Minibinder substitutions against a Salinibacter RES domain-containing protein

The target is a RES domain-containing protein from Salinibacter: MSKTTAWRITSEKYAETAFSGEGAKEYGGRFNSPGTPVVYTSESISLATLELLAKAGRRQRLSDRIVLPVAFDEPQVIAHDEKDLPEGWAARPYGPASQQVGDEWVQSEASLILRVPSVVVPAECNYLINPGHPEFGELEIGEPRPLNPDPRLPAD

Starting binder: NERIRRLIERVLANLRALRKALEEELADPEGKNFSPAYDELNLSADEIREYIAAEQEDLAEARRRLQ

Modelled complex:
Amino acid sequence: MSKTTAWRITSEKYAETAFSGEGAKEYGGRFNSPGTPVVYTSESISLATLELLAKAGRRQRLSDRIVLPVAFDEPQVIAHDEKDLPEGWAARPYGPASQQVGDEWVQSEASLILRVPSVVVPAECNYLINPGHPEFGELEIGEPRPLNPDPRLPAD
Amino acid sequence: NERIRRLIERVLANLRALRKALEEELADPEGKNFSPAYDELNLSADEIREYIAAEQEDLAEARRRLQ
């Protein structure tokens, strides 16, 4: 049975809690308000890297970062296209409208995974994971690997 | 009415989180220690202030609509 693989980049410091959703729970994100745990992953390592670089108002530190693969089955995914998202979901700063989407998805336990379009690369998708979902244990989280960024990237 | 109250709750939660993030960012502006705010939000202090201002405007508008 084939599986979908998504990718999460985090610091080595937080490797052991990379899939807890505690960071997003503490600070919020585009698709969750503070208090709602969510794990953000991307469809590719390249998108995950761009997502990291696009968030920085200063040069991003890519050194000391790891990449973690996670695999899941397509039936565990609910997909939201842009038409399924509220007006202003792609705004910067992001705000309560897109956060409500993720909050309600987590509370309803509608799926383990929510696929949303990327603001950074609109033709591509990010995969949100509900760490409290009953199926969370079915995720296949792989071994961390160093990111090893090309030195030409605009980073630290 | 209940929709507006939920919006206010969400905005207040965002403000608390952003103010905490600002304190952390000011304490580690280069991200040398991968503070939790740096690792999760990846925003400079100036960007965090911009986000706070946007939330404050949303709060003021939501409170006017509740009246």

All structures and binding effects here come from computation, not measurement.

Step 1. If you make Phe34Tyr in the starting binder, predicted binding goes down. Both rings rest against target Ser11 and Arg61, but tyrosine loses target Asp64 and Arg65. Nearby backbone hydrogen bonds to target Lys13 and Tyr27 also disappear, suggesting that the added hydroxyl displaces this binder loop.

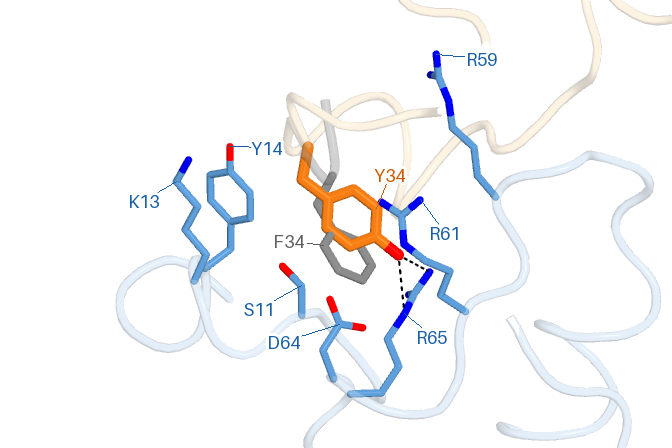
Phe34Tyr, with the old side chain gray, the new one orange, and target residues including Ser11, Arg61 and Arg65 blue. Throughout, dashed lines are the polar contacts of just the one model drawn; the text counts only contacts that most of the models share.

Step 2. Per the prediction, Phe34Met appears to be neutral. Methionine keeps the contact with target Ser11 and the backbone hydrogen bond to target Tyr14, but gives up target Arg61, Asp64 and Arg65. New packing by binder Pro36 and Asn42 may compensate. The starting binder remains the parent sequence.

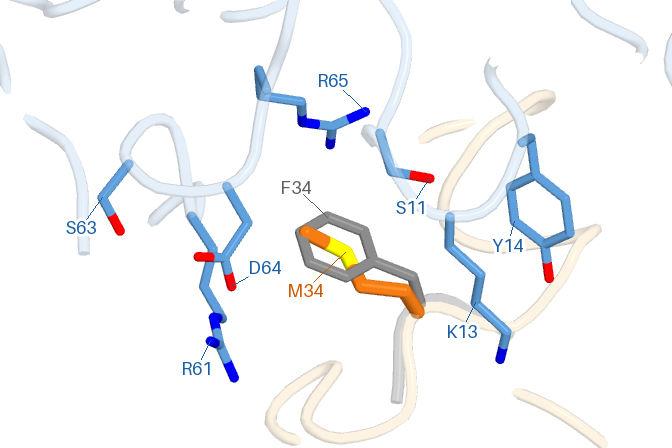
Phe34Met beside target Ser11, Tyr14 and Arg61.

Step 3. Once Glu25Lys + Leu43Phe is in the sequence, affinity is expected to be much lower. Binder Glu25, in helix 1, normally forms a salt bridge with target Arg58, while loop residue Leu43 grazes target Lys55 and Arg58. The variant cannot be placed reliably on the target. Charge repulsion, added bulk or both could be responsible.

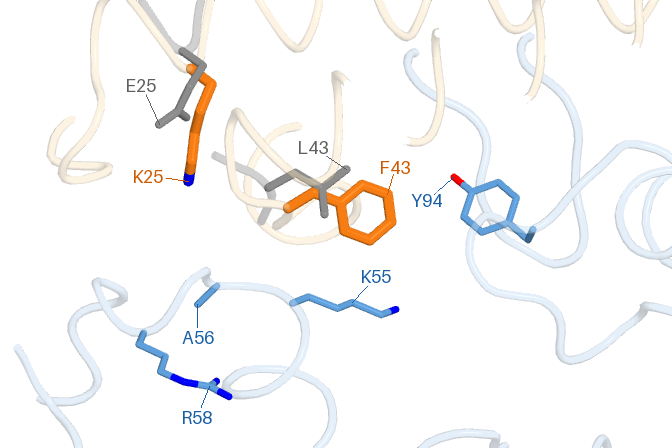
Glu25Lys + Leu43Phe with target Lys55, Ala56, Arg58 and Tyr94.

Step 4. The Pro29Gln variant's predicted affinity decreases sharply. The backbone of binder Pro29 hydrogen-bonds to target Arg58, whereas the glutamine variant has no dependable binding arrangement. Proline restricts backbone motion and may hold this loop in shape.

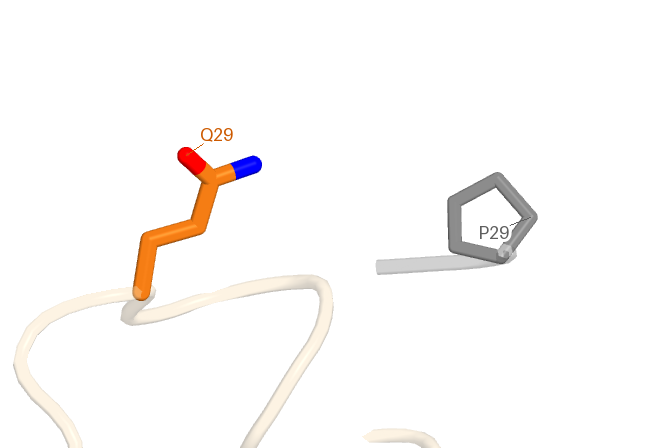
Pro29Gln, with the variant overlaid on the parent sequence's pose.

Step 5. If you make Asn33Lys, modelled binding goes down. The backbone hydrogen bond from this loop position to target Lys13 is lost, and the new lysine finds no lasting partner. A positive charge may be unwelcome so near a target lysine.

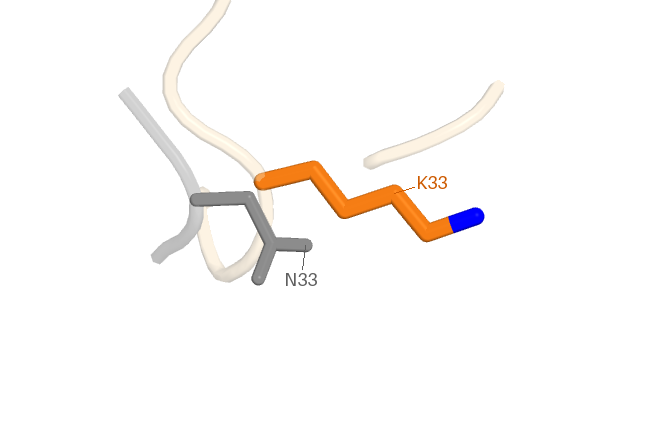
Close-up of Asn33Lys in the binder.

Step 6. Per the calculations, Tyr51Met appears to compromise binding. This helix 3 position still lies against target Pro93 and Tyr94, though contacts with target Pro34 and Tyr27 are lost elsewhere. A flat aromatic side chain probably fits the proline and tyrosine rings better than a flexible one.

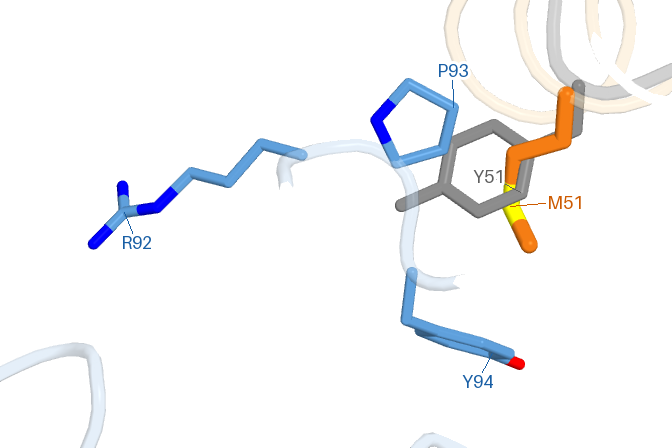
Tyr51Met beside target Arg92, Pro93 and Tyr94.

Step 7. Once Asp39Glu is in place, predicted affinity is higher. This helix 2 residue keeps its salt bridge to target Arg65 and its contacts with target Ser11 and Tyr14, while trading a hydrogen bond to target Thr10 for one to the Ser11 backbone. The extra methylene may let the acid sit more comfortably. This variant becomes the parent sequence.

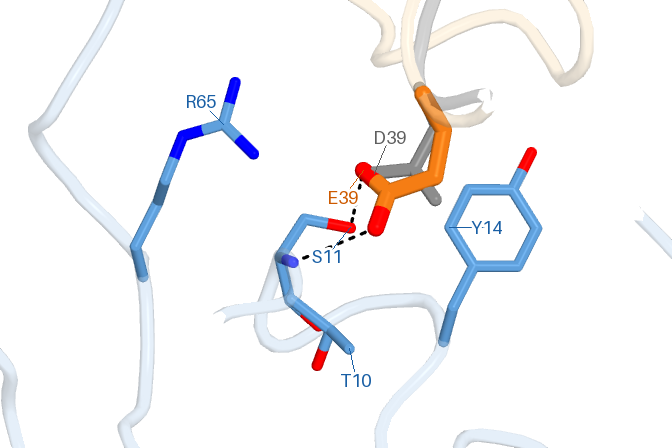
Asp39Glu among target Thr10, Ser11, Tyr14 and Arg65.

Step 8. The Glu40Asp variant's computed affinity decreases greatly. The shorter helix 2 side chain gains a salt bridge to target Arg8 but no longer rests on target Gly23 and Tyr27. Binder loop residues Gly31, Lys32 and Asn33 also lose backbone hydrogen bonds to the target. The new charge pair apparently cannot repay these losses.

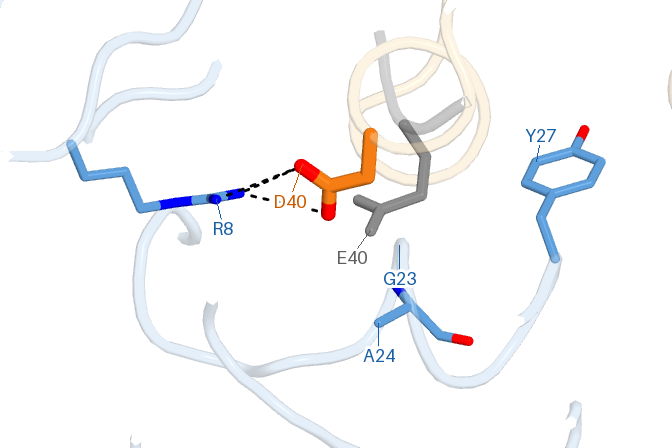
Glu40Asp with target Arg8, Gly23, Ala24 and Tyr27.

Step 9. If you make Phe34Met with Glu39 now present, predicted binding goes down steeply. Packing against target Ser11 and Arg61 vanishes, as do hydrogen bonds from binder Gly31, Lys32 and Tyr38 to that arginine. The same substitution is neutral in step 2, so its cost seems to depend on its neighbours.

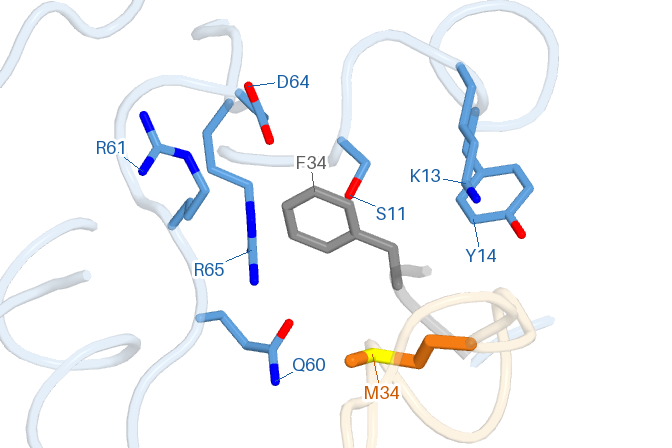
Phe34Met near target Ser11, Tyr14, Gln60 and Arg61.

Step 10. Per the prediction, Phe34Met + Tyr38Arg appears to boost binding. Binder Met34 leans on target Arg58, where phenylalanine meets target Ser11 and Arg61. In helix 2, Arg38 gives up tyrosine's hydrogen bonds to target Gln60 and Arg61 and sits near the like charge of target Arg58. Comparison with step 9 shows that Tyr38Arg helps when Met34 is present, though its own contacts do not explain why. New packing of binder Pro36 on target Tyr14, and binder Ala37 on target Glu26, may contribute. Both substitutions join the parent sequence.

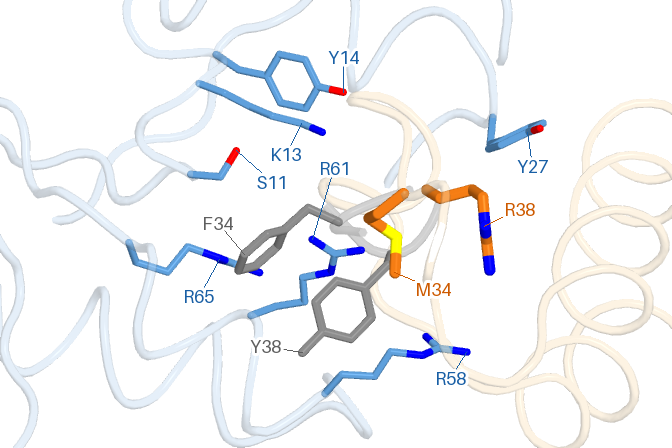
Phe34Met + Tyr38Arg with target Tyr14, Tyr27, Arg58 and Arg61.

Step 11. Once Arg10Thr + Glu39Asn is in the sequence, affinity is expected to be lower. In helix 1, threonine loses arginine's salt bridge to target Asp103 and hydrogen bond to target Ser33. Binder Asn39 hydrogen-bonds to target Arg65 but drops the bonds to target Thr10 and Ser11. Each substitution removes reach and charge, so either could account for the decline.

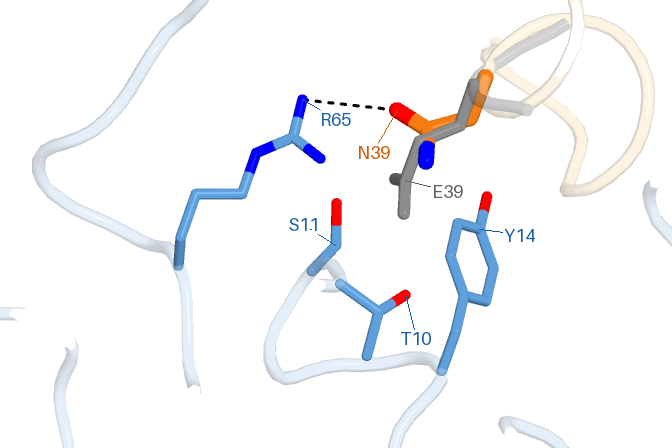
Glu39Asn beside target Thr10, Ser11, Tyr14 and Arg65.

Step 12. The Arg10Lys variant's modelled affinity is roughly maintained. Lysine preserves the salt bridge to target Asp103 and the packing on target Gln100, while losing target Ser33 and Pro96. A long, positive side chain may be the main requirement here. The parent sequence keeps arginine.

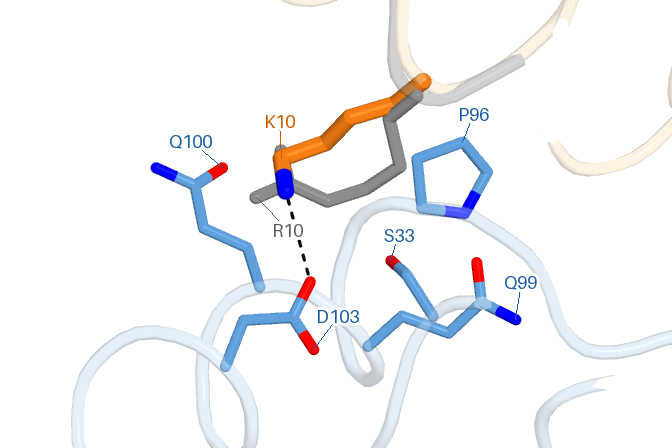
Arg10Lys with target Ser33, Pro96, Gln100 and Asp103.

Step 13. If you make Pro29Ile, predicted binding goes down sharply. Proline only brushes target Arg58 in this parent sequence, yet replacing it again leaves the complex without a trustworthy structure. Similar results with polar glutamine and nonpolar isoleucine suggest that proline matters for loop shape more than for direct contact.

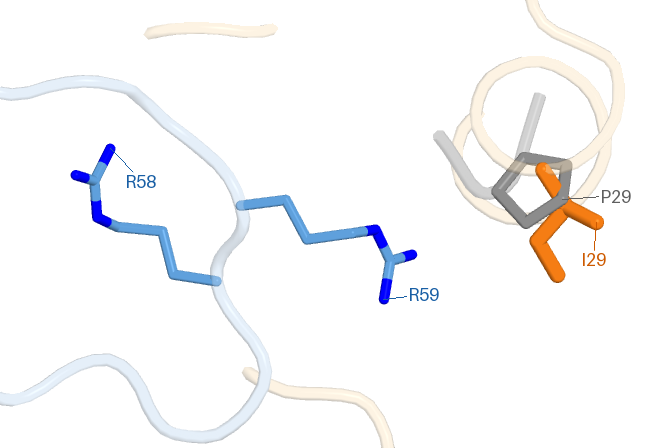
Pro29Ile near target Arg58 and Arg59.

Step 14. Per the calculations, Glu24Phe + Tyr51Leu appears to compromise binding severely. Phenylalanine in helix 1 cannot make glutamate's hydrogen bond to target Tyr27 and hardly meets that ring. Binder Leu51 keeps target Tyr94 but loses target Pro93, and binder Leu7 and Arg10 come off target Pro96. The two substitutions' effects cannot be separated, although step 6 also points to a preference for a ring at binder position 51.

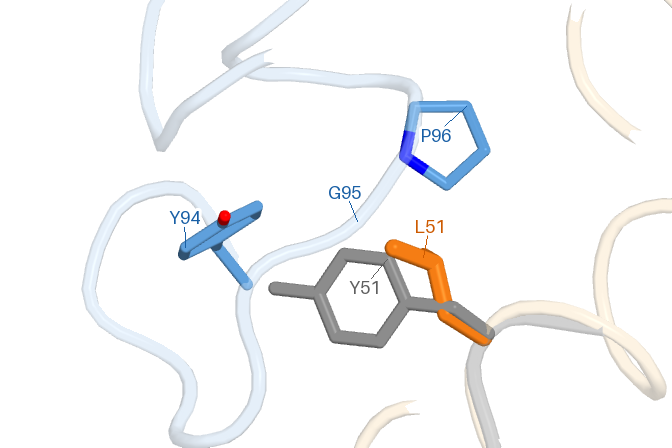
Tyr51Leu near target Tyr94, Gly95 and Pro96, with the old binder overlaid on the new pose.

Step 15. Once Gly31Asp + Glu47Val is in place, predicted affinity is essentially unchanged. The loop aspartate turns a glancing contact with target Arg58 into a salt bridge, but binder Met34 loses its packing on that arginine, possibly cancelling the benefit. In helix 3, valine touches target Ala56 as glutamate does. Neither substitution is kept.

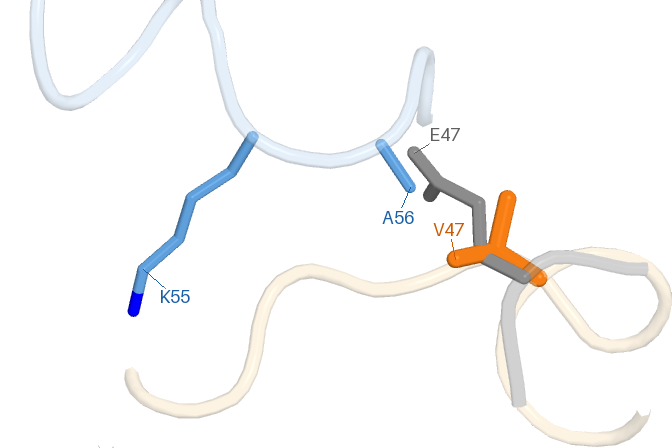
Glu47Val beside target Lys55 and Ala56.

Step 16. The Leu41Phe + Ala54Ile variant's computed affinity decreases greatly. The larger side chains keep the same partners, target Tyr27 for position 41 in helix 2 and target Pro93 for position 54 in helix 3. However, binder Asn42 loses its hydrogen bond to the target Leu52 backbone and its packing on target Lys55. Extra bulk at either site may push neighbouring contacts apart.

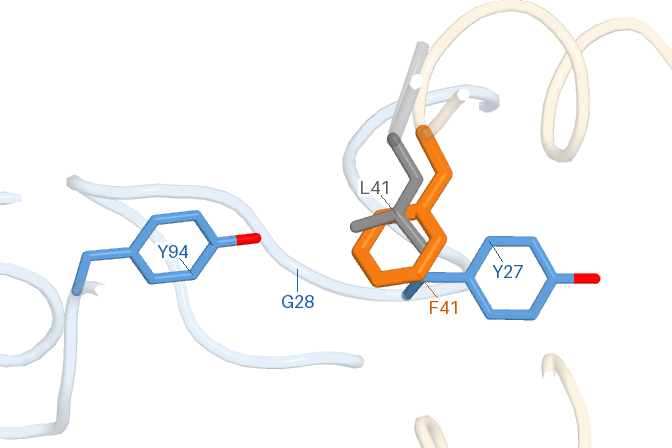
Leu41Phe with target Tyr27, Gly28 and Tyr94.

Step 17. If you make Glu55Phe, predicted binding goes up. Glutamate at this helix 3 position only skims target Tyr94, Gly95 and Pro96, whereas phenylalanine settles against that whole stretch. Binder Val11 and Asn14 also gain packing on target Pro96 and Pro34, respectively. This largely nonpolar surface probably suits a ring better than a charged group that prefers water. The substitution is kept.

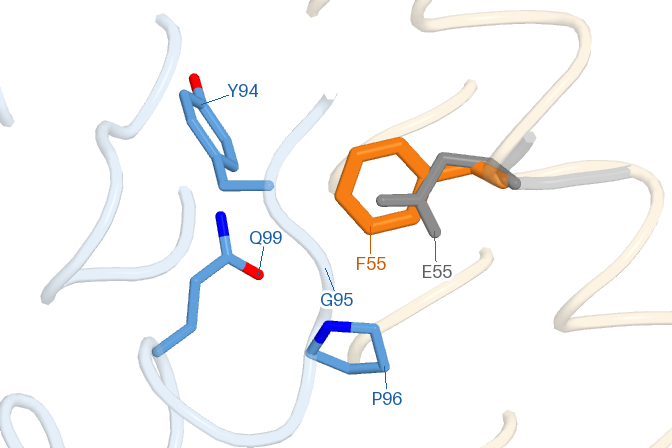
Glu55Phe beside target Tyr94, Gly95, Pro96 and Gln99.

The best design overall carries Phe34Met + Tyr38Arg + Asp39Glu + Glu55Phe and is predicted to bind far better than the starting binder.

Final binder: NERIRRLIERVLANLRALRKALEEELADPEGKNMSPAREELNLSADEIREYIAAFQEDLAEARRRLQ

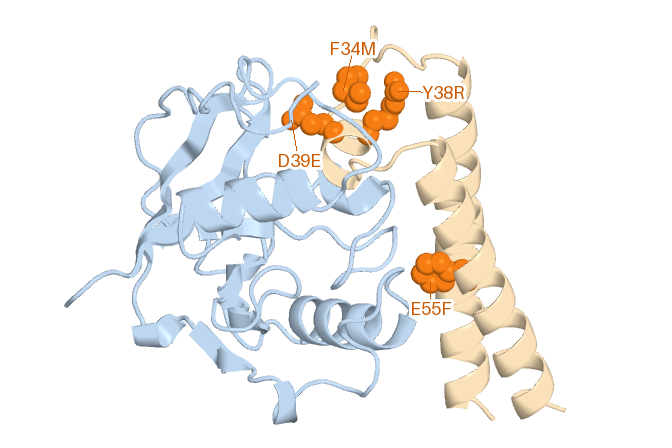
The final complex, with the target pale blue, the binder pale orange, and side chains that differ from the start as orange spheres.

Against this target, the predictions favor aromatic side chains at binder positions 51 and 55, covering the target from Pro93 to Pro96. In helix 2 they favor glutamate over aspartate at both 39 and 40, the first reaching target Thr10, Ser11 and Arg65, the second target Arg8, Gly23 and Ala24. Binder position 10 accepts arginine or lysine opposite target Asp103. With Glu39 present, binder Met34 is favored together with Arg38 and strongly disfavored alone.

The predictions also favor keeping Pro29 and Asn33 in the binder loop and avoiding tyrosine at 34. Less certainly, because the evidence comes from paired substitutions, they support retaining binder Glu24 and Glu25 opposite target Tyr27 and Arg58, and avoiding extra bulk at binder positions 41, 43 and 54.